User: The target is an OTU domain-containing protein from Paramecium, possibly just one domain of it: MIDVKGDGNCLFRCVALALQGTQNTHHDFRLMCANIIQENQTLFKDKIHQGMLKQYDPQKDVFQQYVQQVQNGQIMGGLIELQALSLGLNVEFNVEGIGNKLLDIGLSHNPKKQIELCRIKNDKYKDGHYMFKKIHKIKKKK
The starting antibody Fv is: VH: EVQLVESGGGLVQPKGSLKLSCAASGFNFYVMSMNWVRQAPGKGLEWVARIRTKEENYVTYYADSVKDRFTISRDDSQSMLYLQMNNLKTEDTAMYYCVRNQIFYWGQGTSVTVSS VL: DIQMTQSPASLSASVGETVTITCRASGNIYSKLAWFQQKQGKSPQLLVYNANILLDGVPSRFSGSGSGTQYSLKINSLQPEDFGSYYCQHSNSYPATFGGGTKLEIK

Structure prediction before any mutation:
């Protein structure tokens, strides 16, 4: 497992590390993530609620606020962001938690690669932290 | 790695037609809105057209300067973006850029010259 | 439609000076504003998005600020590689219009 900087961008740093060998391009993946959510609203709108916002402005649409908060770094990233990244990058995510629970996350119909992550939650990372495990090609079944 | 490669530019006479293409790779094209942006020689950037995703019904938008003359289209199965340009005018002379989103990835451009 | 008014249209400055470029939107764009740098003969490159977030690899002498309808790009301690053209663009609505540009020239 490879740890990444714990600055609220850890999900995107893991993706940058997996695909490009560096954490330095994590903003590119955050921007792409926000754009995919915005441009595919029917896939995401029902999954987004007011309680997910870090700041709520009652004069603005909840969905648009969510997208902006993902784009500007207020939202650290979670299931919705993994689903958007899966769709845009044509990948599947496997997320292992504490206690070896594995979650498969993907909206791409025909993913080419699988990115394995570990998510931890502890006193240091009360809201969770992602680490990169490995990436590999997806073999066709049968 | 993300790549956007424009083609189809060239020299064309006024009132003529030209079709630009943009080949996309390194990402799932069908979930991204796509744009054309142009820059006349020595001038600023002008957004030309946008096409949204299949999930957003392929809705299109055009700058007033090209409306009814230009048609943006896409082929998601081939990851191709197109710009059909009809009734061309000398003021359409520009470098034309394919842009994945309006702020992020730009192609190298293809040159269009409209001259007698 | 939202119109972007960028000023100044051109700016002369010496290496080591600090400059500020401004964009005014005709309506609230809710900080959905980007700044691009374009060097001669090249495609524009993103510097700042969401008004104030620098892309990784952009020197810290660049900073963006503003909200509502008023936005600025500030460049501290100009370097020779900073000369070129600068554009703002909003992404609040369609069309996603550009400012008219600012040509930053050596004095």
Where is the site?

Model: It is mostly helical, covering much of target residues 23 to 42, with patches around Gln71 and Leu87. Numbering is sequential along each chain, rather than by an antibody scheme. All structures and binding effects here are predictions, not experimental findings.

User: What does light-chain Tyr49 to Met do?

Model: Computed binding goes down. Neither the starting antibody nor this framework mutant has a reliable pose, so contacts cannot explain why.

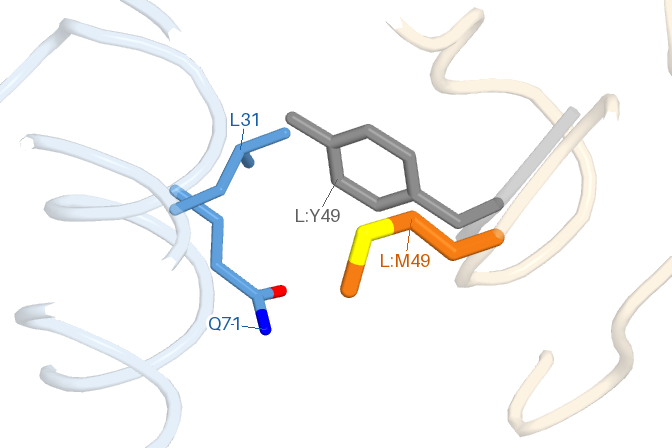
Light-chain Tyr49 to Met, overlaid near target Leu31 and Gln71, with the old side chain gray, the new orange and target residues blue. Here and below, any dashes link polar atoms that lie close in one sampled model; the description keeps to bonds found in a majority of the models.

User: And heavy-chain Val31 to Ile with light-chain Tyr30 to Ile?

Model: The pair is predicted to bind worse. These CDR-H1 and CDR-L1 mutations leave the placement uncertain.

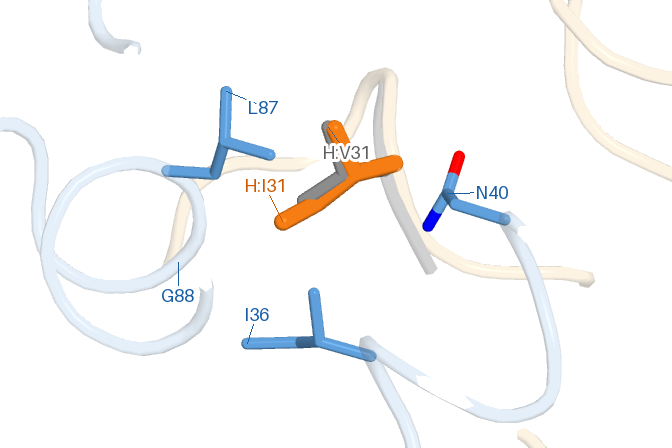
Heavy-chain Val31 to Ile, with target Ile36, Asn40 and Leu87.

User: Heavy-chain Asn28 to Leu, in CDR-H1?

Model: By the model, it is less likely to bind. There is still no dependable pose to interpret.

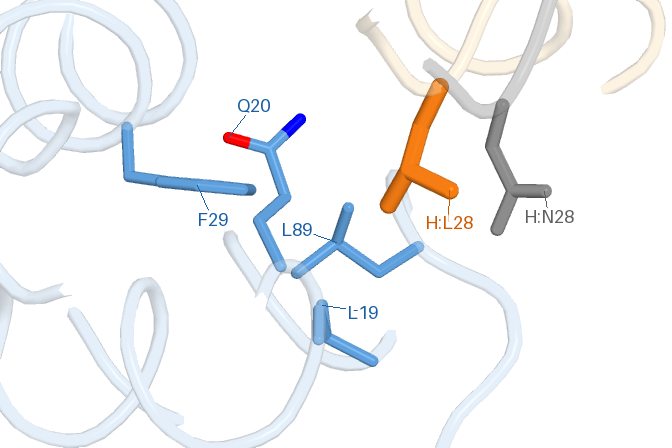
Heavy-chain Asn28 to Leu, overlaid near target Leu19, Phe29 and Leu89.

User: Heavy-chain Met32 to Leu?

Model: Computed binding goes up sharply, making this the current lead. A well-defined pose emerges, with this CDR-H1 leucine against target Met32, Asn35 and Ile36. Its shorter, branched side chain probably fits that largely hydrophobic patch more snugly.

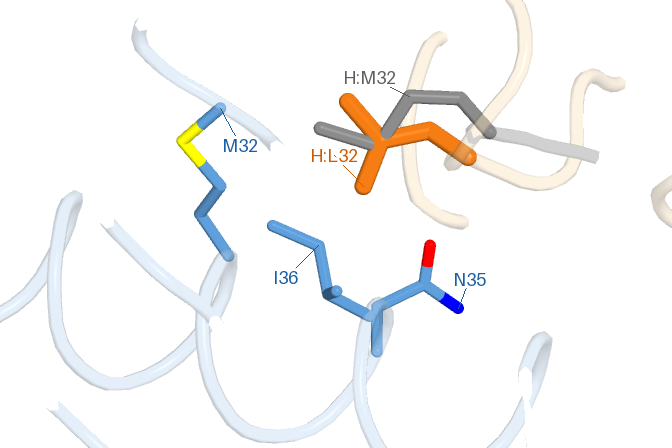
Heavy-chain Met32 to Leu, with target Met32, Asn35 and Ile36.

User: Heavy-chain Arg50 to His with light-chain Ile53 to Tyr?

Model: This mutant is predicted to bind much worse, and its pose becomes uncertain. In the lead, Arg50 of CDR-H2 forms a salt bridge with target Glu39, and Ile53 of CDR-L2 touches target Asn72. Lost charge or added bulk could be responsible.

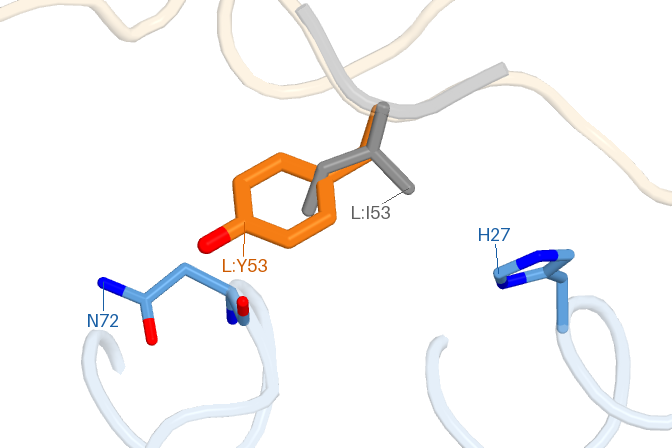
Light-chain Ile53 to Tyr, overlaid near target His27 and Asn72.

User: Heavy-chain Ile103 to Pro?

Model: Computed binding drops steeply. The isoleucine rests on target Leu31, while the mutant has no reliable placement. Proline restricts the backbone and may distort CDR-H3.

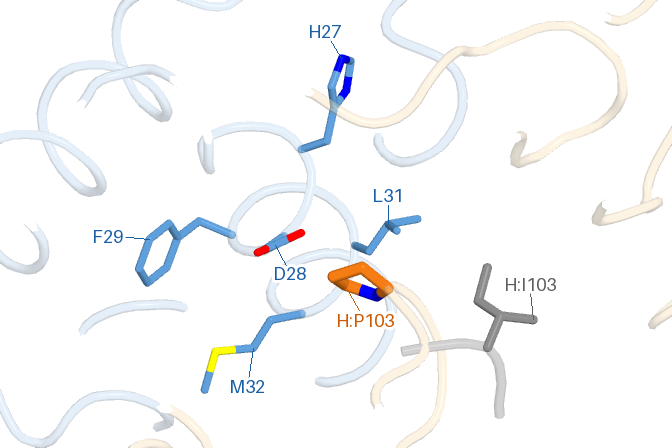
Heavy-chain Ile103 to Pro, overlaid near target Asp28, Leu31 and Met32.

User: Heavy-chain Thr53 to Tyr with light-chain Asp56 to Tyr?

Model: The model finds binding far less likely, with no clear pose. Thr53 hydrogen-bonds to the backbone of target Glu39, while Asp56 pairs with target Arg13 and hydrogen-bonds to target His26. Bulky, uncharged rings may suit one or both spots poorly.

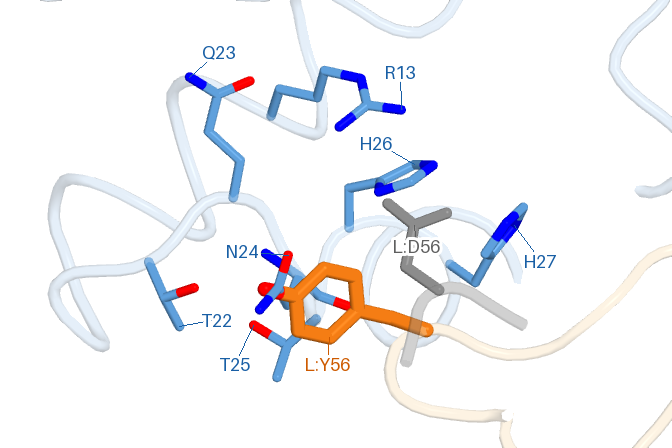
Light-chain Asp56 to Tyr, overlaid near target Arg13, Asn24 and His26.

User: Heavy-chain Glu55 to Asp?

Model: It is predicted to bind better and becomes the current lead. Like glutamate, this CDR-H2 aspartate touches target Asn40 and hydrogen-bonds to target Thr42, but it adds bonds to the backbone of target Gln41 and Thr42. The shorter side chain seems to position the carboxylate better.

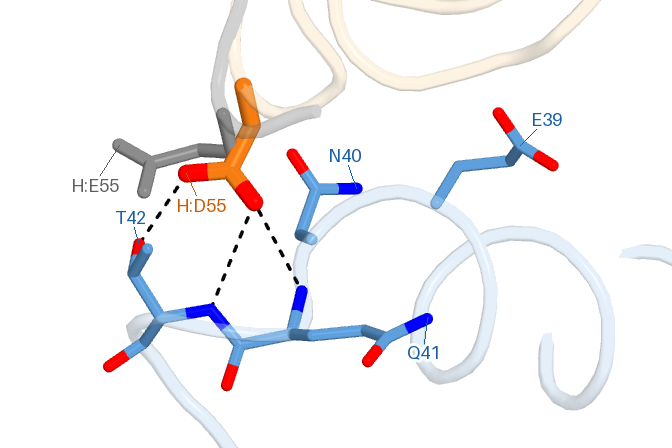
Heavy-chain Glu55 to Asp, with target Asn40, Gln41 and Thr42.

User: Heavy-chain Asn28 to Tyr?

Model: Computed binding falls sharply, and the pose is no longer dependable. The asparagine hydrogen-bonds to the backbone of target Leu87, and its own backbone bonds to target Gly88. That close approach probably favors a small polar residue.

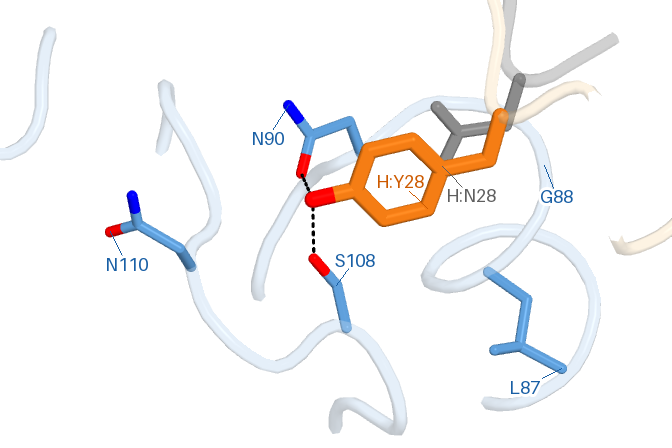
Heavy-chain Asn28 to Tyr, with target Leu87, Gly88 and Asn90.

User: What about heavy-chain Ile103 to Pro on this lead?

Model: It is again predicted to bind much worse. Here the isoleucine has no consistent contact, while proline reaches target Met32. However, heavy-chain Asn28 loses target Gly88, and heavy-chain Leu32 loses target Met32. An altered CDR-H3 may disturb the neighboring loop.

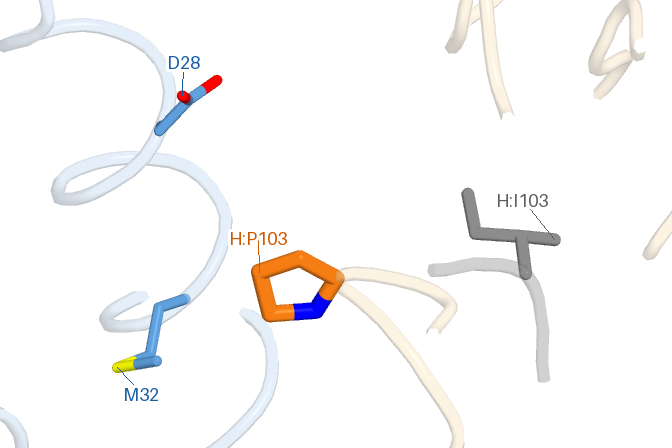
Heavy-chain Ile103 to Pro, overlaid near target Asp28 and Met32.

User: Heavy-chain Arg50 to Leu with light-chain Tyr49 to Phe?

Model: By the model, this pair is far less likely to bind. Leucine gives up the salt bridge to target Glu39. Phenylalanine still meets target Leu31 but, lacking a hydroxyl, loses the hydrogen bond to target His27. Either loss could matter.

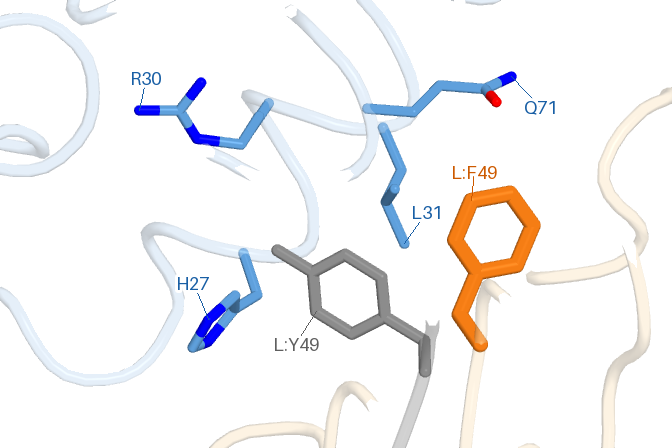
Light-chain Tyr49 to Phe, with target His27 and Leu31.

User: Heavy-chain Leu32 to Thr with light-chain Ile53 to Asn?

Model: Computed binding goes down a long way. Threonine loses leucine's contacts with target Met32, Asn35 and Ile36, and the asparagine does not hold target Asn72. Both replace hydrophobic surface with polar groups, which plausibly loosens the fit.

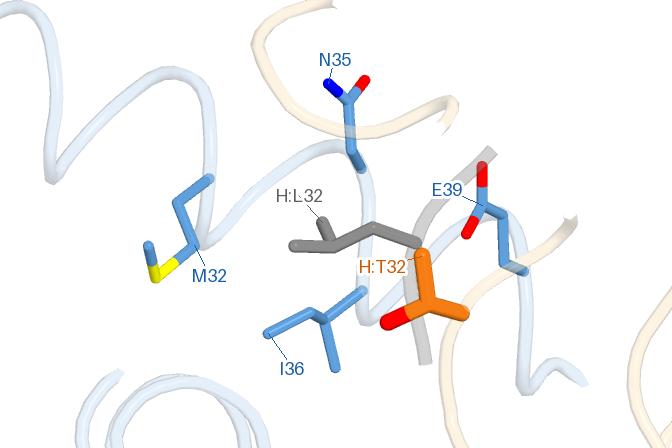
Heavy-chain Leu32 to Thr, with target Met32, Asn35 and Ile36.

User: Heavy-chain Tyr105 to Asn?

Model: It is predicted to bind worse. This CDR-H3 tyrosine only grazes target Asp28, and asparagine makes no lasting contact. Light-chain Leu54 also loses a backbone hydrogen bond to target His27, suggesting the ring has an indirect, supporting role.

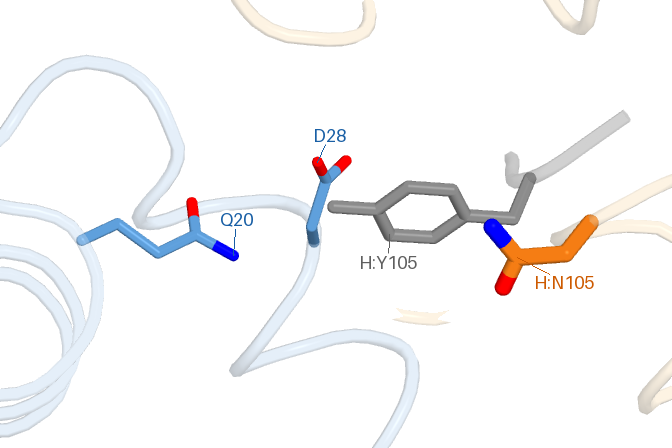
Heavy-chain Tyr105 to Asn, with target Gln20 and Asp28.

User: Heavy-chain Ser33 to Ala with heavy-chain Glu56 to Met?

Model: The model rates binding as more likely, so this is now the current lead. Alanine stays against target Glu39 but loses serine's hydrogen bonds to target Asn35. Methionine touches target Glu39 and Gln41, as glutamate does. Removing a negative charge beside target Glu39 may help, though neither mutation is tested alone.

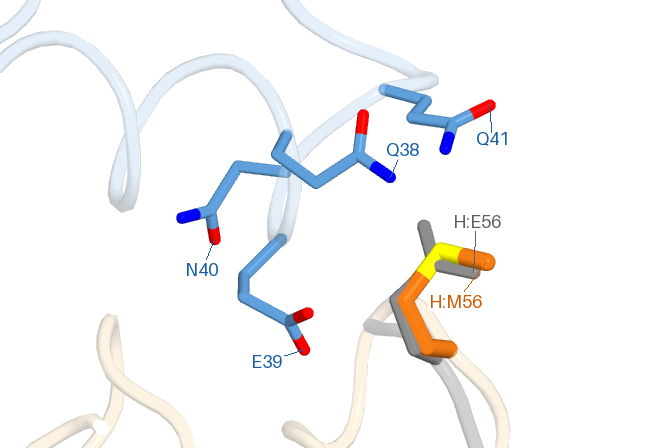
Heavy-chain Glu56 to Met, with target Glu39 and Gln41.

User: Heavy-chain Phe29 to Leu with light-chain Asn50 to Gln?

Model: Computed binding goes up, and both carry forward into the current lead. Neither residue at heavy-chain 29 steadily contacts the target. The longer CDR-L2 glutamine hydrogen-bonds to target Gln68 instead of Gln71, still touching target Asn72. In the heavy chain, Phe27 gains target Met32, Ala33's backbone bonds to target Asn35, and Arg100 forms a salt bridge with target Asp28. The interface may settle more closely, through either mutation.

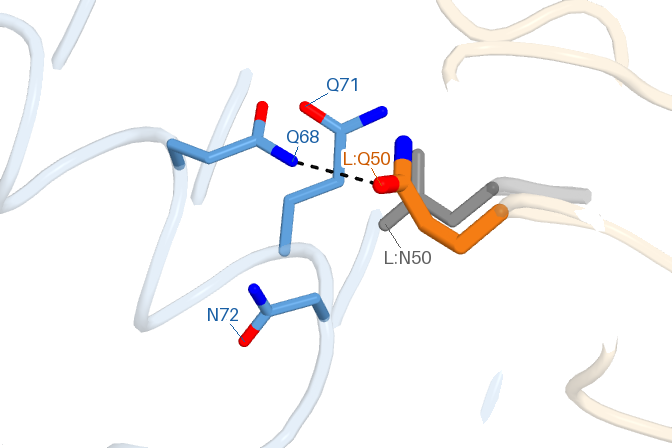
Light-chain Asn50 to Gln, with target Gln68, Gln71 and Asn72.

User: Heavy-chain Tyr30 to Pro with heavy-chain Leu32 to Phe?

Model: This mutant is predicted to bind far worse. Proline loses tyrosine's faint contact with target Leu87. Phenylalanine keeps target Ile36 and reaches target Met32 and Gly88, but leaves target Asn35. Heavy-chain Phe27, Val31 and Ala33 also lose contacts, so the larger ring or the rigid proline may displace CDR-H1.

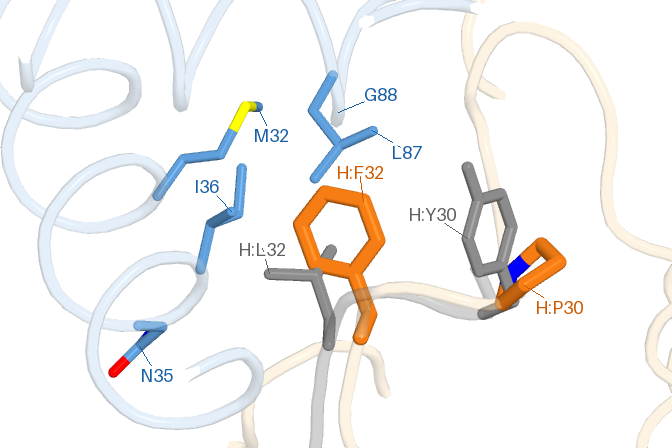
Heavy-chain Leu32 to Phe and Tyr30 to Pro, with target Met32, Ile36 and Leu87.

User: Heavy-chain Asn101 to Glu with heavy-chain Gln102 to Met?

Model: Computed binding goes down. Glutamate gives up asparagine's hydrogen bond to target Asn35 and sits near target Glu39, where like charges probably repel. Methionine gains contact with target Asn35, but CDR-H3 neighbors Arg100 and Phe104 lose target Asp28.

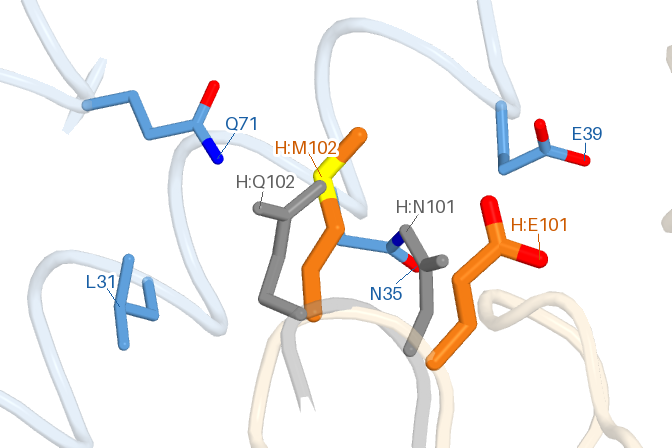
Heavy-chain Asn101 to Glu and Gln102 to Met, with target Asn35 and Glu39.

User: Which design is best overall?

Model: The one carrying heavy-chain Phe29 to Leu, Met32 to Leu, Ser33 to Ala, Glu55 to Asp and Glu56 to Met, plus light-chain Asn50 to Gln. It has a confidently modelled interface and is predicted to bind far better than the start.

Its sequence is: VH: EVQLVESGGGLVQPKGSLKLSCAASGFNLYVLAMNWVRQAPGKGLEWVARIRTKDMNYVTYYADSVKDRFTISRDDSQSMLYLQMNNLKTEDTAMYYCVRNQIFYWGQGTSVTVSS VL: DIQMTQSPASLSASVGETVTITCRASGNIYSKLAWFQQKQGKSPQLLVYQANILLDGVPSRFSGSGSGTQYSLKINSLQPEDFGSYYCQHSNSYPATFGGGTKLEIK

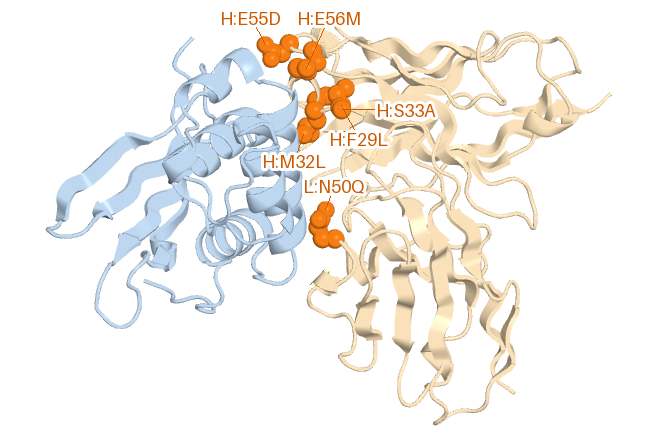
The whole complex, with the target pale blue, the antibody pale orange and the mutated side chains as orange spheres.

User: What does this target want from a binder?

Model: The predictions favor a medium-sized hydrophobic side chain, heavy-chain Leu32, against target Asn35 and Ile36. Around target Glu39 they favor positive or neutral residues: heavy-chain Arg50 and Arg52 form salt bridges, with Thr53 and Met56 alongside. Short polar side chains suit exposed backbone, with heavy-chain Asp55 at target Gln41 and Thr42, and heavy-chain Asn28 at target Leu87. In CDR-H3, Arg100 pairs with target Asp28, and Asn101 bonds to target Asn35.

From the light chain, Tyr49 offers a ring and hydroxyl to target Leu31 and His27, Gln50 an amide to target Gln68, and Asp56 a negative charge to target Arg13.

The predictions argue against proline at heavy-chain 103, larger residues at heavy-chain 28 and asparagine at heavy-chain 105. Less certainly, since the evidence comes from paired mutations, they discourage removing salt bridges, putting threonine or phenylalanine at heavy-chain 32, and adding negative charge near target Glu39.